Side-chain changes in a minibinder against PtsN

The site on PtsN, the PTS IIA-like nitrogen-regulatory protein of Gammaproteobacteria, posed a problem of mixed chemistry. Leucines and alanines lay among histidines, arginines and glutamates, so a binder covering the nonpolar surface also had to accommodate groups that ordinarily interact with water.

Target sequence: MKLSEILVAERVSSGTSVTSKKKALEELSALLAKGAEALAPGDVFNSLTGREKLGSTGLGHGVAIPHGRMAGVPSSVGAFMRLKHPVDYDAHDGNPVDLVFGLLVPQAATEAHLKHLAAIAEMFSDEEFCAKLRAAPDDRALYSLLAGYTAA

Starting binder, 63 residues: SRREFLDKFIKELTSTKTVEESKEVLRKHLKKADPKDQRFFIMLFTLYMLMKENLKEAIKEFQ

Predicted complex (target, then binder):
Amino acid sequence: MKLSEILVAERVSSGTSVTSKKKALEELSALLAKGAEALAPGDVFNSLTGREKLGSTGLGHGVAIPHGRMAGVPSSVGAFMRLKHPVDYDAHDGNPVDLVFGLLVPQAATEAHLKHLAAIAEMFSDEEFCAKLRAAPDDRALYSLLAGYTAA
Amino acid sequence: SRREFLDKFIKELTSTKTVEESKEVLRKHLKKADPKDQRFFIMLFTLYMLMKENLKEAIKEFQ
Repeated sequence: MKLSEILVAERVSSGTSVTSKKKALEELSALLAKGAEALAPGDVFNSLTGREKLGSTGLGHGVAIPHGRMAGVPSSVGAFMRLKHPVDYDAHDGNPVDLVFGLLVPQAATEAHLKHLAAIAEMFSDEEFCAKLRAAPDDRALYSLLAGYTAA
Repeated sequence: SRREFLDKFIKELTSTKTVEESKEVLRKHLKKADPKDQRFFIMLFTLYMLMKENLKEAIKEFQ
């Protein structure tokens, strides 16, 4: 899978300033809502927080992959933000989070959509790549890194 | 590879017909996984349970 299939530059932010997990999910919801005309940020936020209540989406090492199922999206929608300051996220390793990749999947999602989540999680397990994301100077550089990522 | 490992898990998981079968697939893979991979499997399982409209109780064992 190429991330450019689910991500566009307009849904990438390199310097998001938020002070809490809730505010991070609110900002992420606004980015994701750009992925379809009928999406309201509030509905996206409810989907992400509904999933989050079932267990934190913080993977460790500063990474979270908030995700949810959403009516009104015909295919997976991604968004990425790098936080200016890491926030507490209830990640299993206790570390605050600064790299956040959001994923919306269709309500009638299939095996392919599980593979989208798996591919994103695998990418963020690449510590060298995460270091590149943290060092990127702006939104364009971040998008280019994400869109060009290939697993070794 | 990790990708092949995750793909096998997804295939096995989506072939199940009951919540208990899905839980058994997850338990099997968790036993073999390091902590980082365990989080990935739990996340995939949780999304699958949401897709099947299963209740919060199905995932409680793995929180």

Nothing here was measured: all structures and binding effects were computational predictions. Each mutant was made from and compared with the reference, meaning the best design up to that point.

The first mutant was Ile10Ala/Ile59Leu. Ile10, on binder helix 1, lay against the target's Glu111, Leu114 and Lys115, while Ile59, on helix 4, touched target Leu54. The pair was expected to hurt binding and was dropped. Ala10 reached only Leu114, and the new leucine just grazed Leu54. Reduced nonpolar packing was a likely cause, although the two changes were not separated.

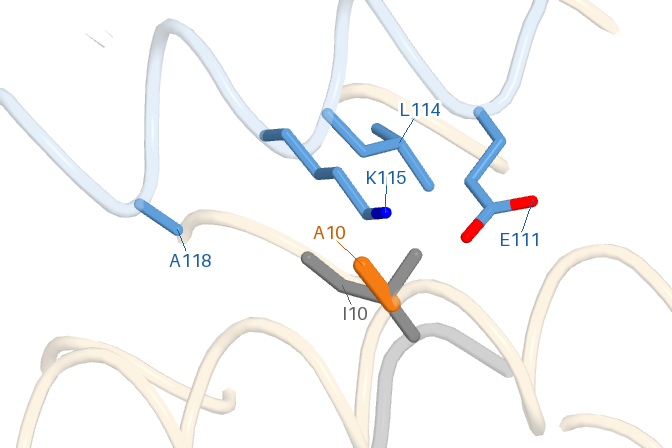
Ile10Ala, with the old side chain in gray, the new one in orange, and target Glu111, Leu114, Lys115 and Ala118 in blue. Throughout, dashed lines are the polar contacts of just the one model drawn; the discussion ignores those that don't recur across predictions.

Arg3Tyr/Met43Asn replaced a helix 1 arginine that touched target Ala119 and formed a salt bridge with Glu122, along with a helix 3 methionine resting on target Thr57, Leu59, His67 and Leu117. These changes were expected to hurt and were not kept. The mutant could not be placed reliably on the target, so its contacts were unknown. Losing either the charge pair or the methionine's nonpolar surface could have been responsible.

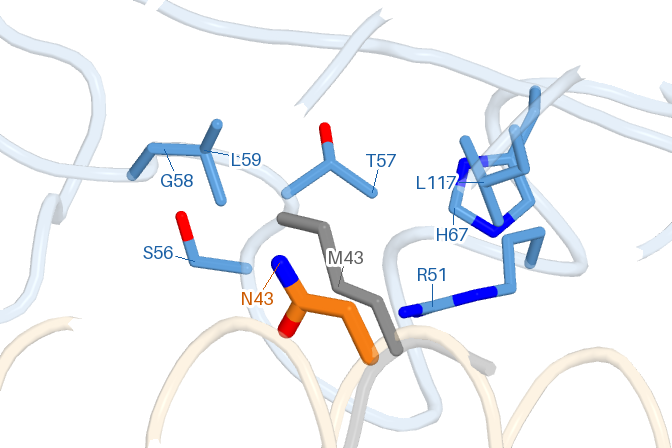
Met43Asn, laid onto the reference pose, with target Arg51, Ser56, Thr57, Gly58, Leu59, His67 and Leu117.

Arg3Lys/Leu44Trp changed the same arginine and a helix 3 leucine seated on target Leu114, Leu117 and Ala118. The combination was expected to hurt severely, leaving the starting design as the reference. No trustworthy binding arrangement emerged. Since lysine preserved the positive charge, the likelier explanation was that tryptophan was too bulky for the leucine's place, though neither change was tried alone.

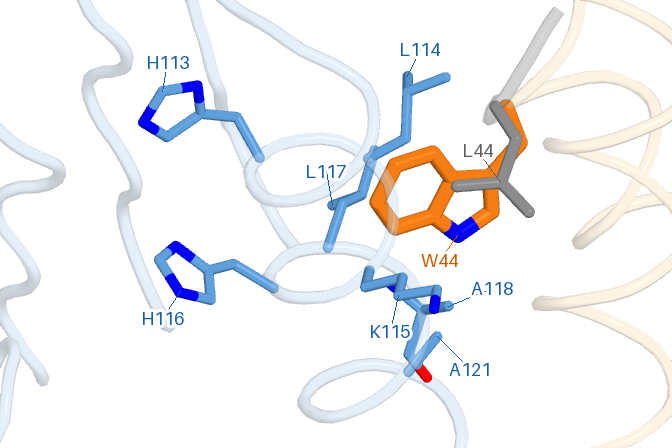
Leu44Trp, laid onto the reference pose, with target His113, Leu114, Leu117, Ala118 and Ala121.

Phe40Ile altered a helix 3 residue whose ring sat against the target's Leu59 and Ala121. This single change was expected to help greatly, and the mutant became the reference. Ile40 kept the same partners. Elsewhere, binder Thr14 gained a hydrogen bond to target Glu111, and binder Leu47 lost touch with target Val105. The smaller, branched side chain may have let the helices settle better, but the contacts alone did not explain so large an effect.

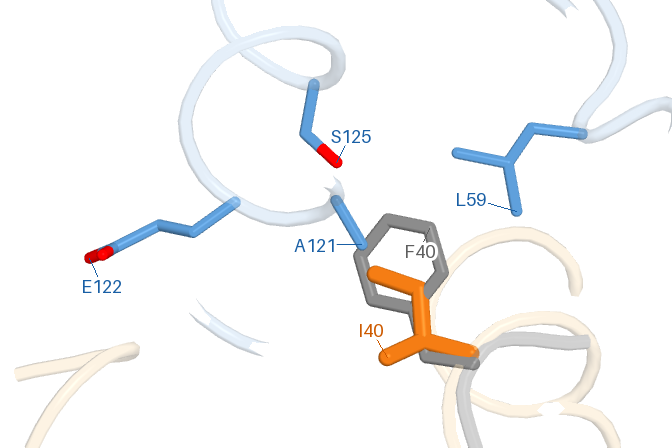
Phe40Ile with target Leu59, Ala121, Glu122 and Ser125.

Farther along helix 3, Leu47Met replaced a leucine touching target His67, Leu114 and Leu117. Predicted binding was about the same, so leucine stayed. Methionine held on to both target leucines and traded His67 for Val105 and His113, which suggested that one nonpolar chain of this size could stand in for another.

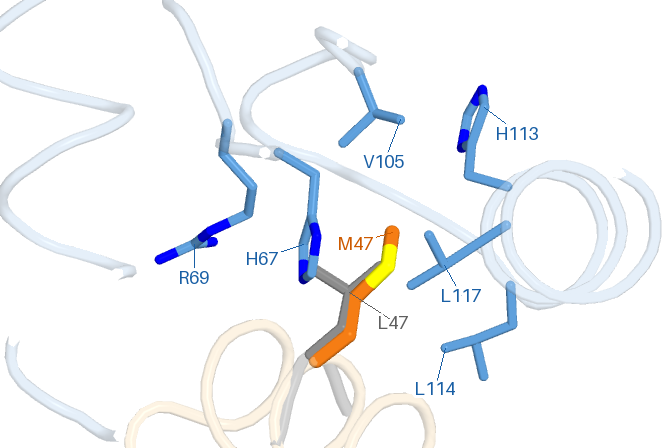
Leu47Met among target His67, Arg69, Val105, His113, Leu114 and Leu117.

Leu44Val/Gln63Met shortened the leucine facing target Leu114, Leu117 and Ala118 and replaced the binder's last residue, which touched target Leu54 and hydrogen-bonded to its backbone. The pair was expected neither to help nor to hurt, and the reference stood. Val44 retained all the leucine's partners, while Met63 gave up the hydrogen bond and lay against Leu54 and Gly55. Position 44 apparently tolerated a somewhat smaller nonpolar residue.

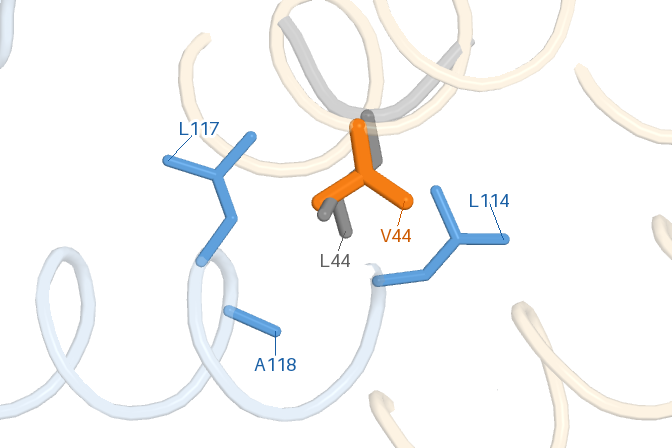
Leu44Val facing target Leu114, Leu117 and Ala118.

Leu50Val changed a helix 3 residue that leaned on target Leu54 and made a backbone hydrogen bond to target Arg69. It made little predicted difference and was not adopted. Valine preserved the hydrogen bond and rested against Arg69 in place of Leu54, perhaps an even exchange.

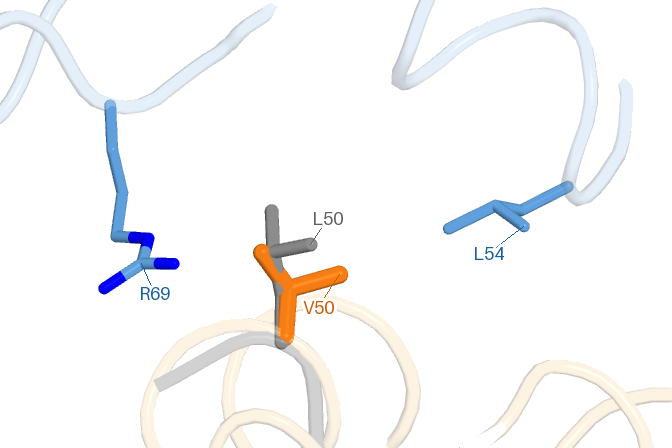
Leu50Val with target Leu54 and Arg69.

In Leu47Ala/Gln63Asn, both side chains became shorter. The leucine had met target His67, Leu114 and Leu117, and the glutamine had bonded to the backbone of target Leu54. This was expected to hurt, and the mutant was set aside. Ala47 only brushed the target, while Asn63 touched Leu54 and Gly55 without the hydrogen bond. Binder Met43 and Thr46 also lost contacts. Because the earlier Met63 mutant had shed that bond without apparent cost, the space left at position 47 was the more plausible cause.

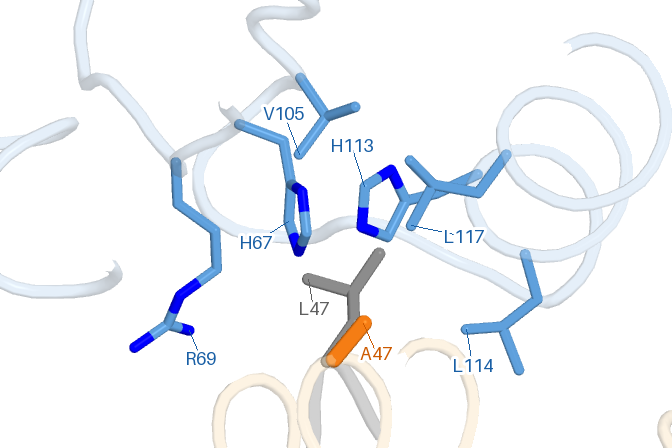
Leu47Ala among target His67, Arg69, Val105, His113, Leu114 and Leu117.

Leu55Tyr/Ile59Leu altered helix 4, where Leu55 had no consistent partner and Ile59 touched target Leu54. Binding was predicted to be essentially unchanged, and neither change was carried forward. Both new side chains lay against Leu54, so surrounding that residue more fully seemed to offer little.

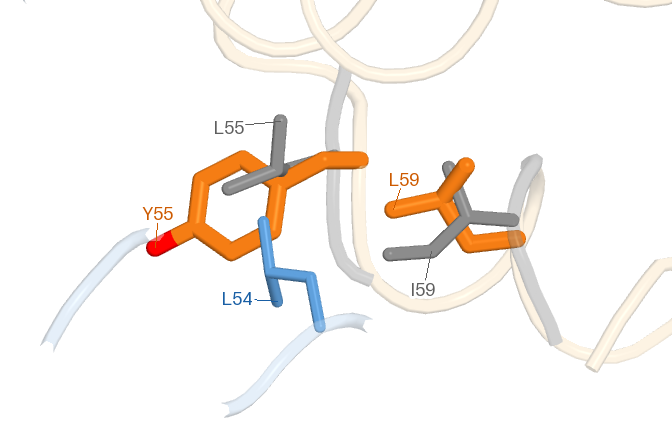
Leu55Tyr and Ile59Leu beside target Leu54.

On helix 1, Arg2Ile/Ile10Val replaced an arginine lying against target Glu122 and Ser125 and trimmed the isoleucine touching target Glu111, Leu114 and Lys115. The expected effect was neutral, so the reference remained. Ile2 kept Glu122, and Val10 kept Glu111 and Leu114. Valine may have preserved enough branched nonpolar surface to do the isoleucine's job.

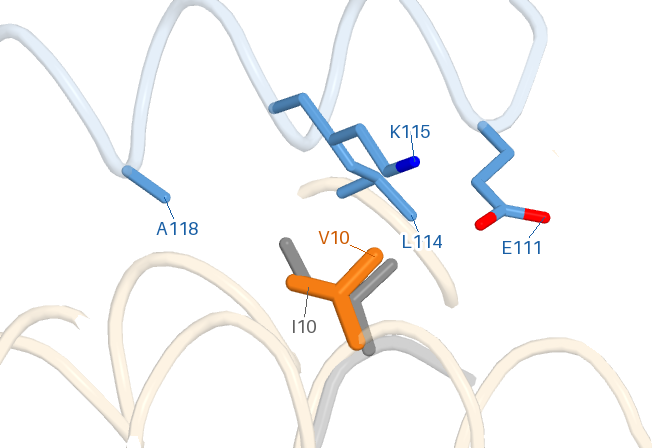
Ile10Val with target Glu111, Leu114, Lys115 and Ala118.

Thr14Lys/Ile59Trp put larger residues in place of the helix 1 threonine hydrogen-bonded to target Glu111 and the isoleucine on target Leu54. Together they were expected to hurt and were discarded. Lys14 formed a salt bridge with Glu111, and Trp59 touched Leu54 and Gly55 and bonded to the Leu54 backbone, while binder Thr46 lost its contact with Leu54. These mostly favorable-looking contacts did not account for the result.

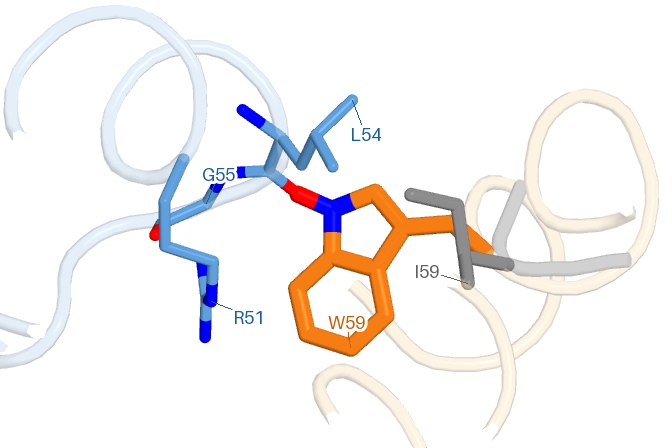
Ile59Trp with target Arg51, Leu54 and Gly55.

Leu55Met exchanged the helix 4 leucine that lacked a lasting contact with the target. No appreciable effect on binding was expected, and the change was not kept. Methionine found no steady partner either, probably explaining why the swap mattered so little.

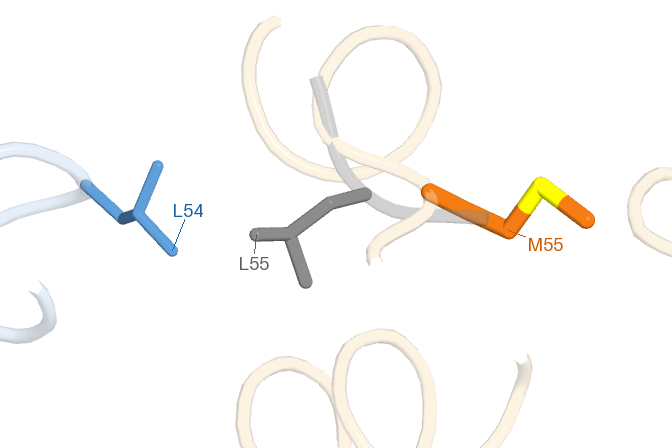
Leu55Met with target Leu54.

Leu44Lys/Tyr48Thr changed two helix 3 residues that shared target Leu114, with Leu44 also covering Leu117 and Ala118. The mutant was rejected because the changes were expected to hurt badly. Its position on the target was too uncertain for contacts to be read. Burying a lysine's charge against nonpolar residues would be costly, and removing the tyrosine ring may have added to the loss.

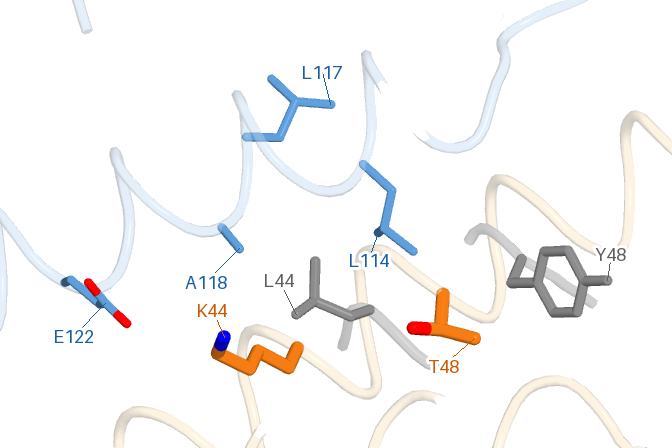
Leu44Lys and Tyr48Thr with target Leu114, Leu117, Ala118 and Glu122.

Met43Asp placed an acid where methionine had contacted target Thr57, His67 and Leu117. It was expected to hurt, so methionine was retained. Aspartate formed a salt bridge with target Arg51 and still touched His67, but no longer reached Thr57 or Leu117. The charge pair probably could not repay the lost packing and the cost of drawing a carboxylate out of water.

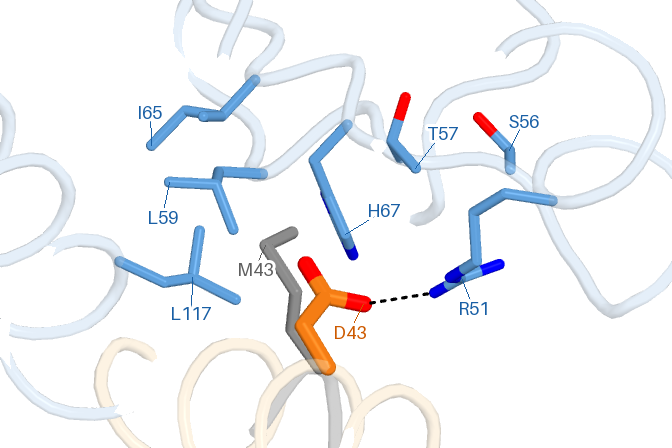
Met43Asp among target Arg51, Thr57, Leu59, Ile65, His67 and Leu117.

Ile10Arg introduced a positive charge where isoleucine met target Glu111, Leu114 and Lys115. This too was expected to hurt and was left behind. Arginine paired with Glu111 and still touched the other two, but its charge came close to that of Lys115, and binder Thr14 lost its hydrogen bond to Glu111. Repulsion and the disturbance of neighboring contacts likely outweighed the new salt bridge.

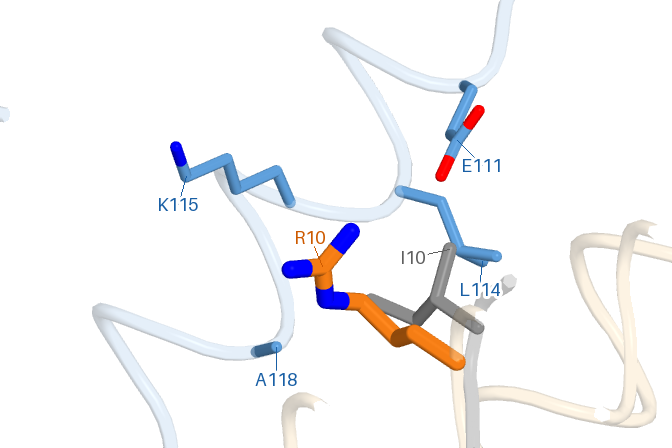
Ile10Arg with target Glu111, Leu114, Lys115 and Ala118.

Lys36Ile/Leu50Asp acted near opposite ends of helix 3. Lys36 had touched target Ser125 and formed a salt bridge with Glu127, while Leu50 had rested on target Leu54 and made a backbone hydrogen bond to Arg69. The pair was expected to help and joined Phe40Ile in the new reference. Ile36 lost the salt bridge but spread across target Leu59, Gly60, His61 and Ser125. Asp50 kept the backbone bond and added a salt bridge to Arg69. Binder Arg2 also gained a hydrogen bond to Ser125, and binder Arg39 reached target Leu59. Better coverage of the target loop, the new charge pair, or both could have supplied the gain.

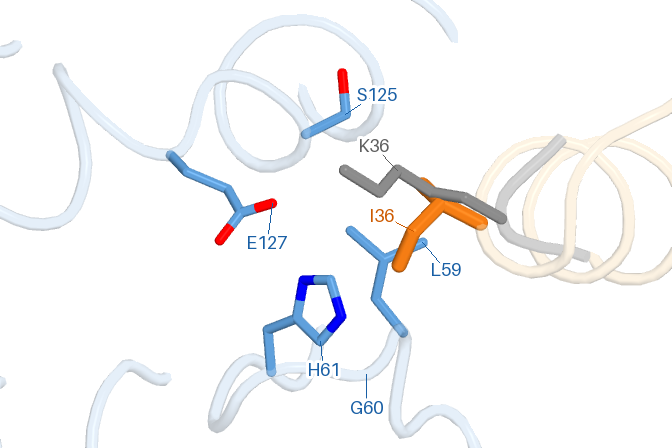
Lys36Ile with target Leu59, Gly60, His61, Ser125 and Glu127.

Ile10Phe/Leu44Lys replaced the isoleucine against target Glu111, Leu114 and Lys115 and the leucine against target Leu114, Leu117 and Ala118. These changes were expected to hurt greatly, and the reference held. The prediction gave no dependable placement for the binder. Both mutants carrying Lys44 had now fared very poorly, pointing to a buried charge as the problem, although crowding by phenylalanine could not be excluded.

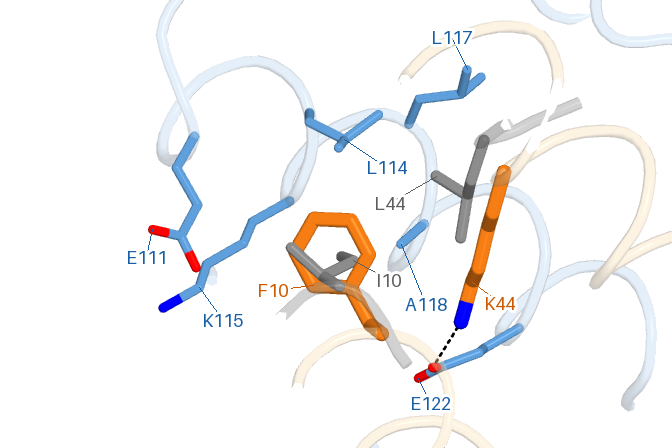
Ile10Phe and Leu44Lys with target Glu111, Leu114, Lys115, Leu117, Ala118 and Glu122.

Glu53Gly/Leu55Ala changed a loop glutamate and the nearby helix 4 leucine. Glu53 had paired with target Arg69 in the starting design but had no stable partner in the current reference, where Leu55 touched target Leu54. The changes were expected to help, and this mutant became the reference. Gly53 made no regular contact and Ala55 still touched Leu54, while binder Met43 gained contact with target Leu117 and binder Leu47 with target Arg69. The changed residues' own contacts offered no explanation. A more flexible loop or a smaller side chain may have let helix 3 seat more closely.

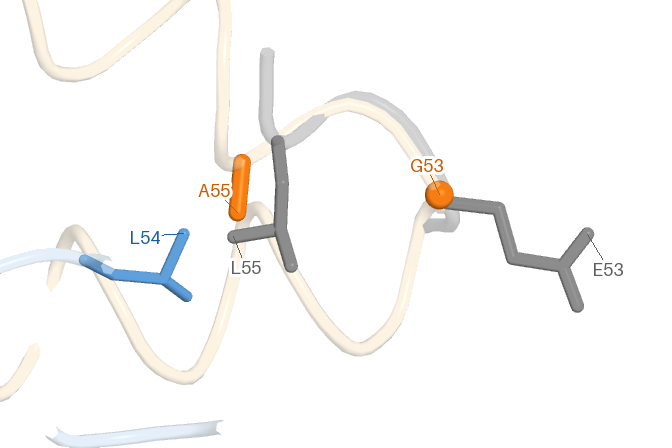
Glu53Gly and Leu55Ala with target Leu54.

That mutant was the best design overall, carrying Lys36Ile/Phe40Ile/Leu50Asp/Glu53Gly/Leu55Ala. It was predicted to bind far better than the starting design, and its interface was modelled with confidence.

Final binder: SRREFLDKFIKELTSTKTVEESKEVLRKHLKKADPIDQRIFIMLFTLYMDMKGNAKEAIKEFQ

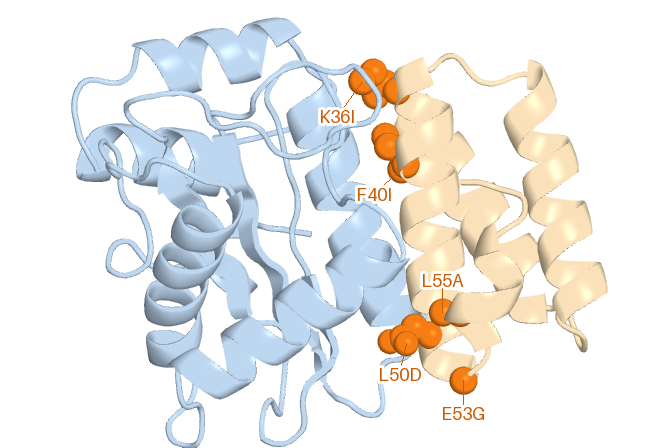
The whole final complex, with the target in pale blue, the binder in pale orange, and the side chains that differ from the start as orange spheres.

The predictions favored a binder whose helix 3 laid medium-sized nonpolar side chains across the target's Leu59, His67, Leu114, Leu117, Ala118 and Ala121. Isoleucine was strongly preferred to phenylalanine at binder position 40, the only gain traced to a single change. Methionine suited position 43, leucine or valine position 44, and leucine or methionine position 47. On helix 1, isoleucine or valine at position 10 helped cover target Leu114.

Around this core, the favored design paired binder Arg3 with target Glu122, binder Thr14 with target Glu111, and binder Asp50 with target Arg69. Asp50 was supported only together with the nonpolar Ile36, and the small residues at positions 53 and 55 likewise only as a pair. The predictions went against aspartate at 43 and arginine at 10, even though each made a salt bridge. On the less direct evidence of double mutants, they also favored avoiding alanine at 10 or 47 and, most of all, lysine or tryptophan at 44.